Client: The target is the probable GTP-binding protein EngB, from bacteria: MKIKSALFATSSPSLAACPRAVLPEFAFIGRSNVGKSSLLNLLAEKKDLALVSDLPGKTKLINFFTINNTWSLVDLPGYGYAKVSKTDRIEFNTAVRDYLSQRPTLQRVFALIDSRLPPQEMDLKFVHWLGTNEIPFALVFTKVDKQAAQHTRNAMEKFKQAMAKSTDAQPPIFATSTTTKTGRSELLAFIAQSLTTHKQTNPFTAPRMMSETSRETVVDPEDGDELE

The starting minibinder is: SLEEIIEEELLPFFEEEYEFMTKNIKNISEDNIENVAQKIAGHAVGDYLLQKIKEGVPITEELLDITQKLQLKYTPIIIEKLREYVRERQ

In silico complex, binder last:
């Protein structure tokens, strides 16, 4: 995918305050200091796209960016932010939870994992919650240039093994570095492919999960209900 | 009017966010002024709506339409203010 435009749209404090769900959305989230802002800037080829999102004492909001007038890049507040007050921390968790579980145009959540660290409990709990709620996600291992390639492969394998203890999910996995630009083309190609699938199945009312996993409910009007 | 009431309530949020951004962003220039202004205006509206939620005010479609309209109204005003800010620092 070639980036022709990347524009800030708005900041929202809750699902109810989010803009109308028109464009397909791809959300990014991770622990503090995982390199989310740098990755977003790399994807959009803009140095200042994700300005000041992680400053201490700043209220953490959901940030929407319109890419090529065809999709939204959604910058979600991270989890495990220690400087946020208990009230502000709870509100961020509620807004993020509501967005991820209820936003009809959300196509994929990119969960950013620091490739330098062993599996972190907060990351595993978050990914477990995504899997349990059938929210489509992918894993993005960041900072892969900071160590040998074998260390990155070991980190990915350890995370997959830890994740497999609590979920059957098998998400796409990406390795990225903003220093070397590793993974940028692969991420954008994945998004482009998802946009093509979304457009074919449900171009105007495409629920993120319903487009990919439709007909898995116990009651399906088209297939009939055995209890009728 | 409801729009005039909301506009008066929003003005301090625009001013506060402008001060925060100019204090914390070191590299404001002609290359990024529009992005910075859009961020100031959008985040100020976001902070205003957050305060309304904390006050127990429901987030209605009318409130969202009015605040979106005011965000668009103030963005070019903030752009001009930022241009003057940049000129003064050369």
């Amino acid at each position: 995918m070639k980036i022709k435009s990347a524009l800030f749209a708005t900041s929202s404090p809750s699902l109810a305050a989010c803009p109308r769900a028109v464009l397909p959305e791809f959300a990014f989230i991770g622990r503090s200091n995982v390199g989310k802002s740098s990755l977003l800037n790399l994807l959009a080829e803009k140095k200042d796209l994700a300005l000041v999102s992680d400053l201490p004492g700043k209220t953490k909001l959901i940030n929407f960016f319109t890419i090529n007038n065809t999709w939204s890049l959604v910058d979600l507040p991270g989890y495990g932010y220690a400087k946020v007050s208990k009230t502000d921390r709870i509100e961020f968790n509620t807004a993020v939870r509501d967005y991820l579980s209820q936003r009809p145009t959300l196509q994929r959540v990119f969960a950013l994992i620091d490739s330098r660290l062993p599996p972190q409990e907060m990351d595993l709990k978050f990914v477990h919650w995504l899997g349990t709620n059938e929210i489509p996600f992918a894993l993005v291992f960041t900072k892969v240039d900071k160590q040998a390639a074998q260390h990155t492969r070991n980190a990915m394998e350890k995370f997959k093994q830890a994740m497999a203890k609590s979920t059957d999910a098998q998400p796409p996995i990406f390795a990225t570095s903003t220093t070397t630009k590793t993974g940028r083309s692969e991420l954008l190609a994945f998004i482009a492919q998802s946009l093509t699938t979304h457009k074919q199945t449900n171009p105007f009312t495409a629920p993120r999960m319903m487009s990919e996993t439709s007909r898995e409910t116990v009651v399906d009007p088209e297939d009939g209900d055995e209890l009728e | 009017s409801l729009e005039e009431i909301i506009e008066e309530e929003l003005l301090p949020f625009f001013e506060e966010e402008y001060e925060f951004m100019t204090k914390n962003i070191k590299n404001i220039s002609e290359d990024n002024i529009e992005n910075v202004a859009q961020k100031i205006a959008g985040h100020a509206v976001g902070d205003y709506l957050l305060q309304k939620i904390k006050e127990g005010v429901p987030i209605t479609e009318e409130l969202l339409d009015i605040t979106q309209k005011l965000q668009l109204k103030y963005t070019p005003i903030i752009i001009e203010k930022l241009r003057e800010y940049v000129r003064e620092r050369q």

Consultant: Every structure and every effect on binding discussed here is predicted by computation, not measured.

Client: What does H to W at position 43 do?

Consultant: It ranks far worse, so the starting design remains the reference. In the binder's second helix, H43 packs against target S11, K58 and L61 and hydrogen-bonds to the T59 backbone. Tryptophan finds other contacts, including hydrogen bonds to target S11 and N63, but loses T59 and L61. The larger ring probably cannot sit as histidine does.

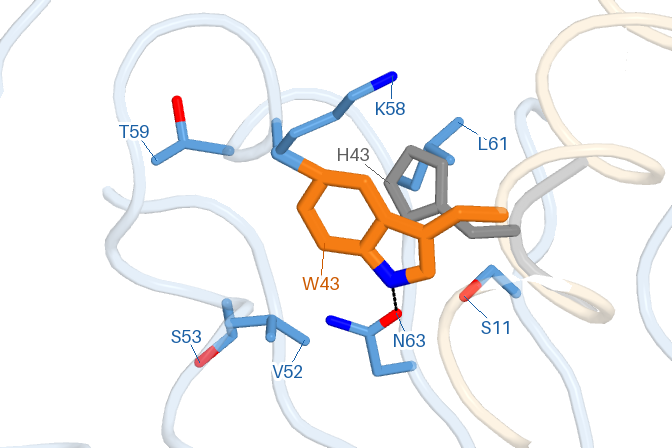
H to W at position 43 near target S11, K58, T59 and L61, with the old side chain gray, the new one orange and target residues blue. The close-ups each come from a single predicted structure, whose polar contacts are dashed; the description keeps to bonds found in a majority of the models.

Client: And next door, G to H at position 42?

Consultant: That is a large predicted loss. G42 only grazes the target strand at F8, T10 and S11, and with histidine there is no reliable pose. The helix may lie too close to admit a ring.

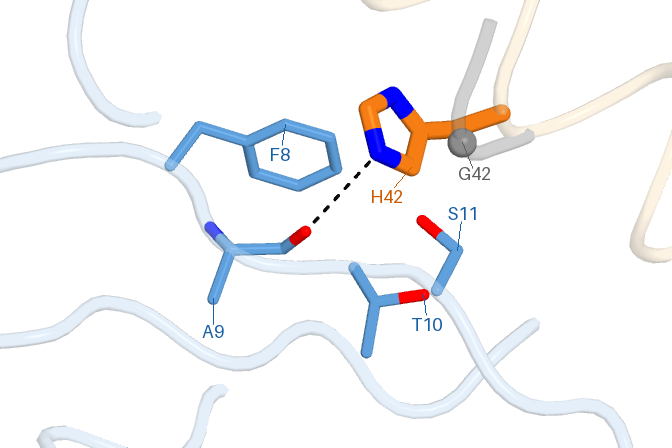
G to H at position 42, with target F8 through S11.

Client: What about G to S at position 42?

Consultant: It is also far inferior by the score. Serine packs on target F8 and T10, but binder Q71 loses its hydrogen bond to T10, and binder H43 leaves target K58 while bonding to S11 and N63. Even a small side chain seems to disturb the fit, so glycine stays.

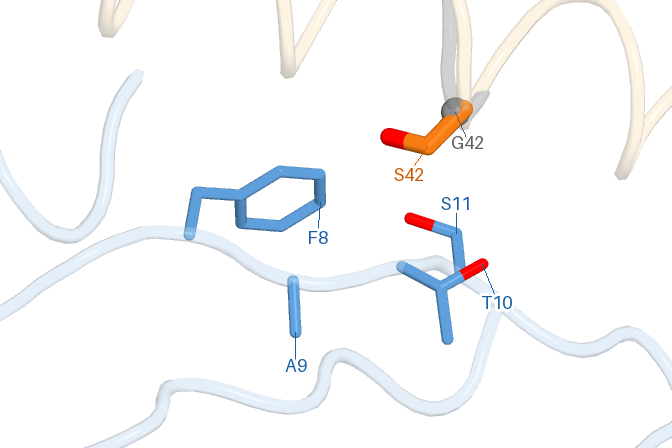
G to S at position 42, with target F8 through S11.

Client: Suppose we combine H to L at position 43, I to L at 53 and L to I at 64.

Consultant: The modelled interaction gets much weaker. Binder residues 53 and 64 still touch target P13 and A17, respectively. L43 trades histidine's contacts for target V52 and cannot make the side-chain hydrogen bond. That makes it the likeliest cause, though this variant does not isolate it.

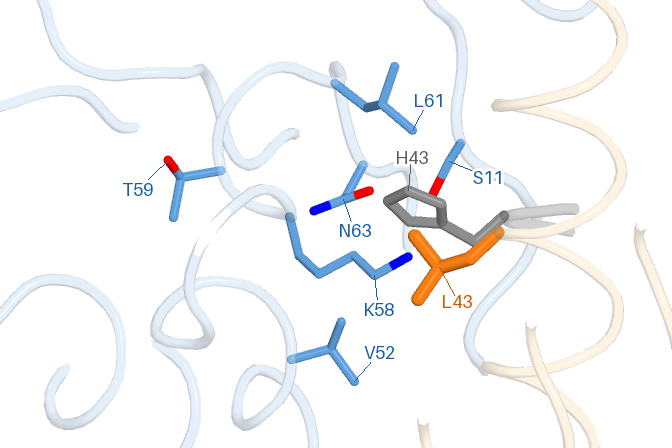
H to L at position 43, with target S11, V52, K58, T59 and L61.

Client: How does D to E at position 47 fare?

Consultant: It ranks better and becomes the reference. D47, in the second helix, hardly reaches target K58, T59 and L61. Glutamate keeps the charge and adds a methylene, apparently enough to pack on T59 and hydrogen-bond to it. Binder K39 also gains contacts with target L51 and F65.

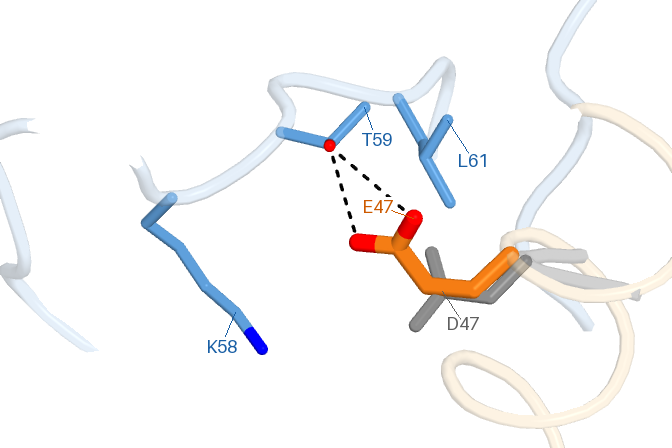
D to E at position 47, with target K58, T59 and L61.

Client: And L to R at position 50?

Consultant: This is predicted to be strongly deleterious, so leucine stays. L50, further along that helix, packs on target P13 and E91; arginine packs on P13 and T59. Meanwhile, binder K39 loses its hydrogen bond to the target L49 backbone and its packing on L51 and F65. The binder may shift, though the local contacts do not say why.

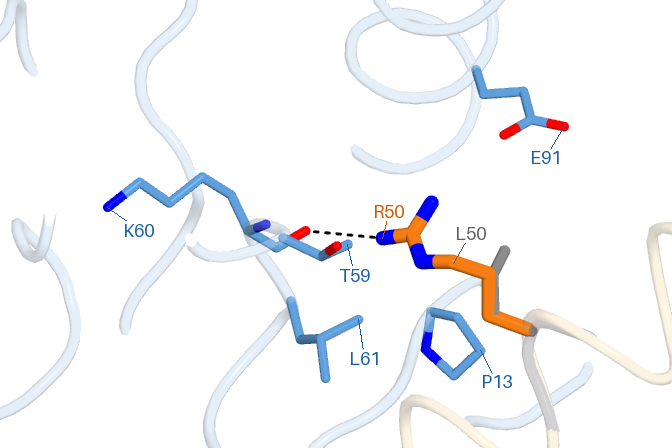
L to R at position 50, with target P13, T59 and E91, and the old binder overlaid on the new pose.

Client: What about E to N at position 17, K to Q at 39 and Y to H at 74 together?

Consultant: They give a large predicted gain, and all three enter the reference. In the first helix, N17 replaces a salt bridge to target K58 with a hydrogen bond. In the second, Q39 keeps target F8, L51 and the L49 backbone hydrogen bond, trades packing on L49 and F65 for V52, and adds a bond to the L51 backbone. An amide can both donate and accept hydrogen bonds, which may suit that exposed backbone.

Position 74, in the third helix, has no stable target contact either way. Binder M21 and I25 also gain packing on target L55. No single swap can be given the credit.

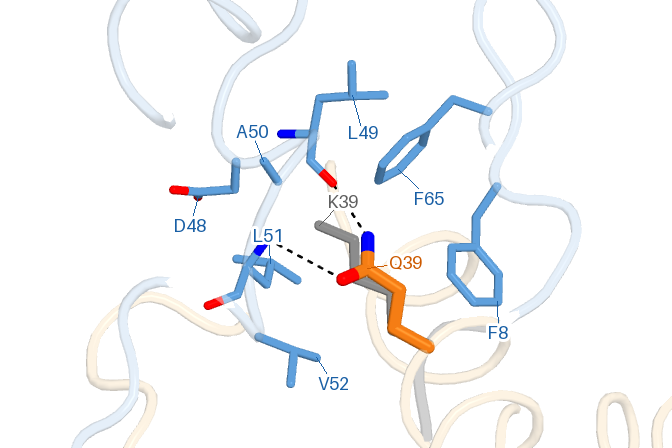
K to Q at position 39, with target F8, L49, L51, V52 and F65.

Client: From there, what does N to L at position 35 do?

Consultant: It is predicted to be neutral, and the reference stands. N35, in the second helix, hydrogen-bonds to the target D48 backbone. Leucine instead packs on target D48 and L49, seemingly an even trade.

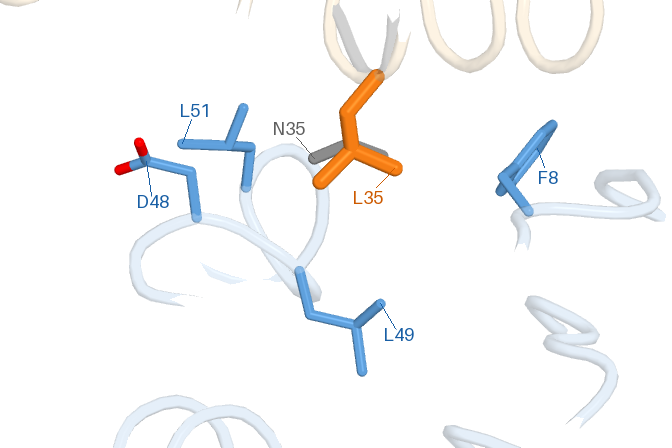
N to L at position 35, with target D48 and L49.

Client: And L to F at position 50?

Consultant: It ranks about the same and is not kept. In this reference, L50 packs only on target P13. The ring retains that and adds T59, without a predicted benefit.

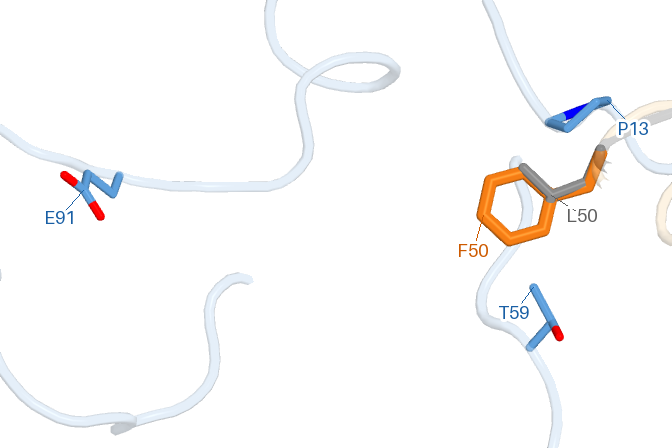
L to F at position 50, with target P13 and T59.

Client: What about L to K at position 50?

Consultant: The modelled interaction is essentially unchanged, so leucine remains. Lysine packs on target P13 and T59 and forms a salt bridge with D225, near the end of the target chain. Positive charge alone therefore seems not to explain arginine's result, although that swap was made on an earlier reference.

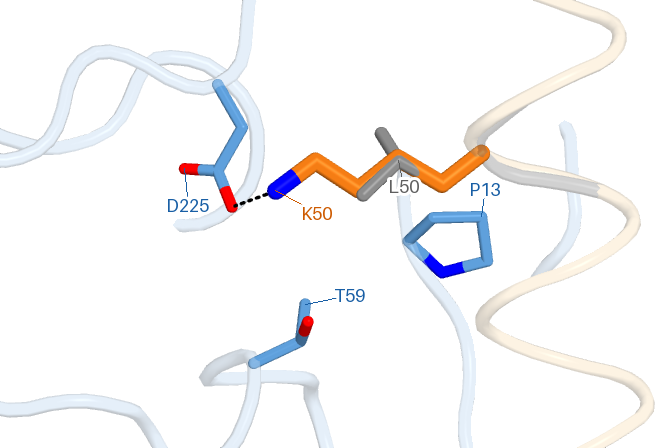
L to K at position 50, with target P13, T59 and D225, and the old binder overlaid on the new pose.

Client: How does N to V at position 35 compare?

Consultant: It is level with the reference and is left out. Valine packs on target D48 in place of the hydrogen bond. Elsewhere, binder N32 gains packing on target D48 and binder H43 bonds to target S11, while the M21 contact with target L55 and the Q39 bond to target L51 disappear. These changes may offset one another.

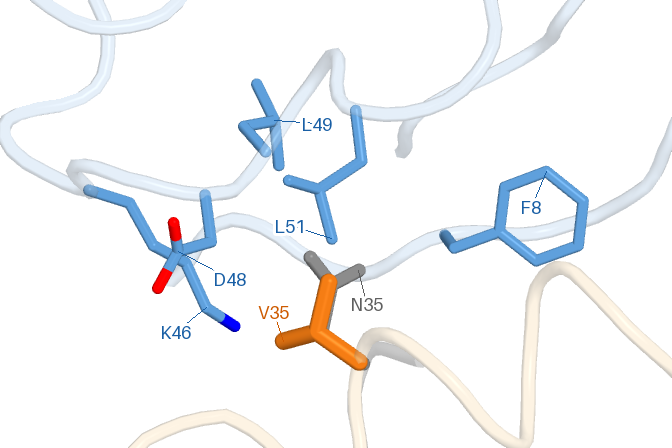
N to V at position 35, with target D48 and L49.

Client: And L to Q at the binder's position 49?

Consultant: There is no clear predicted gain or loss, so the reference holds. Both side chains pack on target P13 from the second helix, suggesting that this contact tolerates a polar tip.

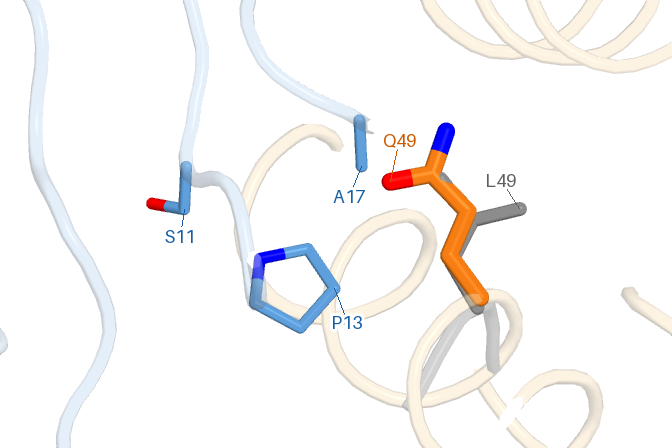
L to Q at position 49, with target S11, P13 and A17.

Client: What happens with G to I at position 46?

Consultant: It ranks far worse. G46, a helical turn from G42, lightly brushes target S11, P13 and L61. With isoleucine, no dependable pose emerges, probably because a branched side chain blocks the helix's close approach.

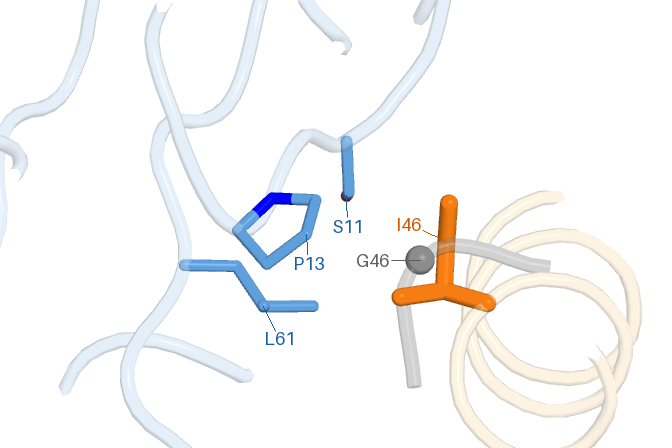
G to I at position 46, with target S11, P13 and L61.

Client: And G to F at position 46, with I to V at 59 and L to I at 64?

Consultant: This variant is far inferior by the score, so neither it nor the previous one is kept. In the reference, loop residue I59 packs on target A16 and A17, and third-helix L64 on A17. The variant has no trustworthy pose to compare. Crowding at 46 would fit the isoleucine result, but the other swaps may contribute.

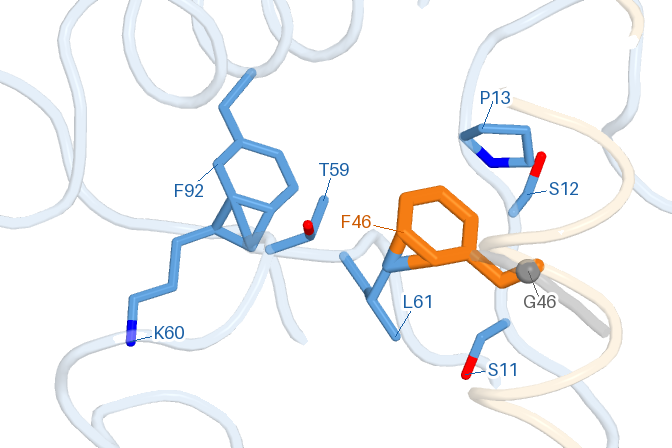
G to F at position 46, with target S11, P13, T59 and L61.

Client: What does E to P at position 61 do?

Consultant: It is predicted to be neutral and is not adopted. Neither residue makes lasting contact with the target. The site lies at the start of the third helix, where proline is often tolerated.

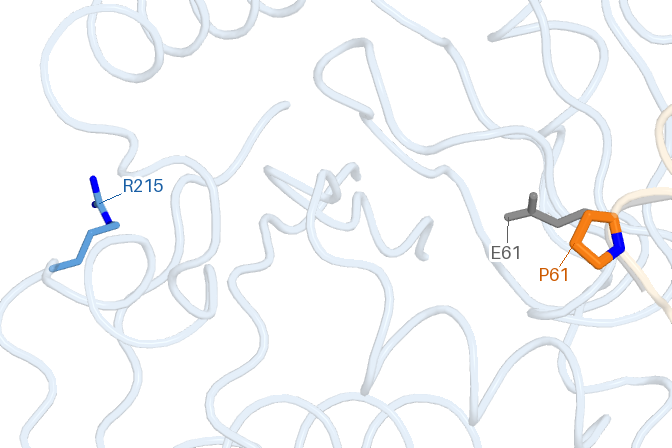
E to P at position 61, with target R215.

Client: And I to F at position 25?

Consultant: The ranking barely moves, and isoleucine stays. From the loop after the first helix, I25 packs on target L51 and L55. Phenylalanine touches only L51, which may be enough for a hydrophobic residue here.

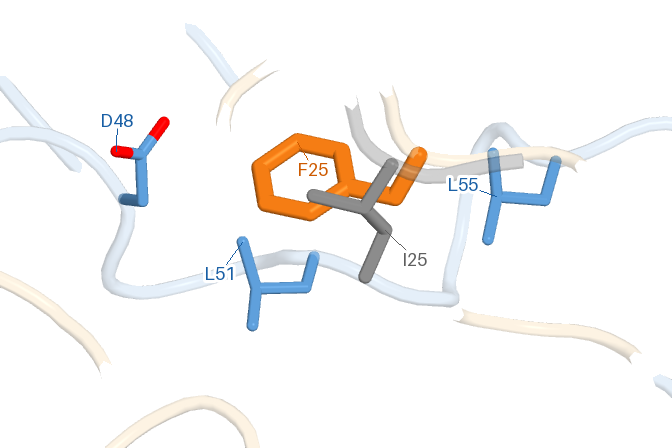
I to F at position 25, with target L51 and L55.

Client: What about Q to D at position 68?

Consultant: The modelled interaction gets weaker, so glutamine stays. Neither side chain holds a steady target contact from this spot in the third helix. Binder I25 loses target L55 and binder N32 loses its hydrogen bond to target D48, but the contacts do not explain these distant effects.

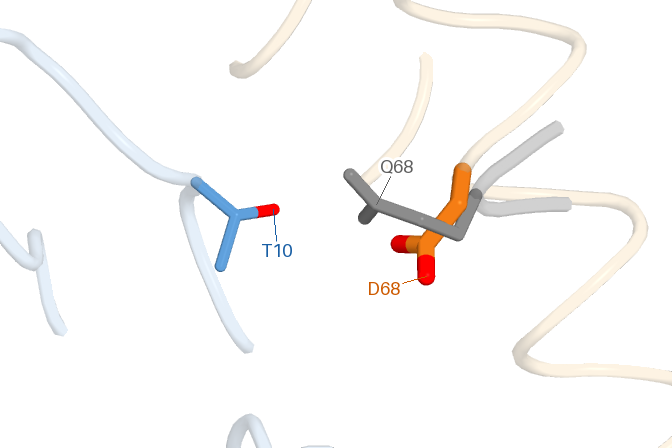
Q to D at position 68, with target T10.

Client: Which design comes out best overall?

Consultant: The one with D to E at position 47, E to N at 17, K to Q at 39 and Y to H at 74. It ranks far better than the start, and its interface is predicted with confidence.

Its sequence is: SLEEIIEEELLPFFEENYEFMTKNIKNISEDNIENVAQQIAGHAVGEYLLQKIKEGVPITEELLDITQKLQLKHTPIIIEKLREYVRERQ

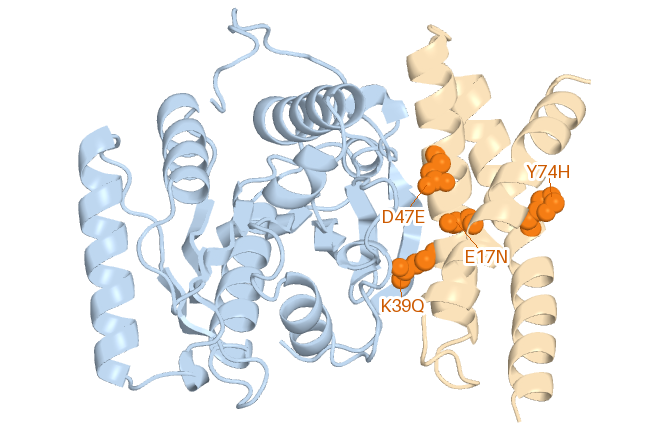
The whole final complex, with the target pale blue, the binder pale orange and side chains that differ from the start as orange spheres.

Client: So what does this target want from a binder?

Consultant: The predictions favor a closely fitting second helix, with glycines at 42 and 46 and histidine at 43 bonding to the target T59 backbone. Glutamate at 47 reaches target T59 and, in the final model, forms a salt bridge with K58. They also favor Q39 against the target L49 and L51 backbone and N17 against target K58, though only as a package with H74.

Around these, hydrophobic binder residues provide packing: F20, M21 and I25 on the target's L51, V52 and L55 patch; L49, L50 and I53 on target P13; and I59 and L64 at the target's A16 and A17. Binder Q38 and Q71 meet the target strand from F8 to T10.

Binder positions 25, 35, 49 and 61 tolerate the swaps tried, as does 50 with phenylalanine or lysine, but extra contacts alone bring no predicted gain. The predictions argue against adding side chains at 42 or 46, replacing H43, and placing arginine at 50 or aspartate at 68.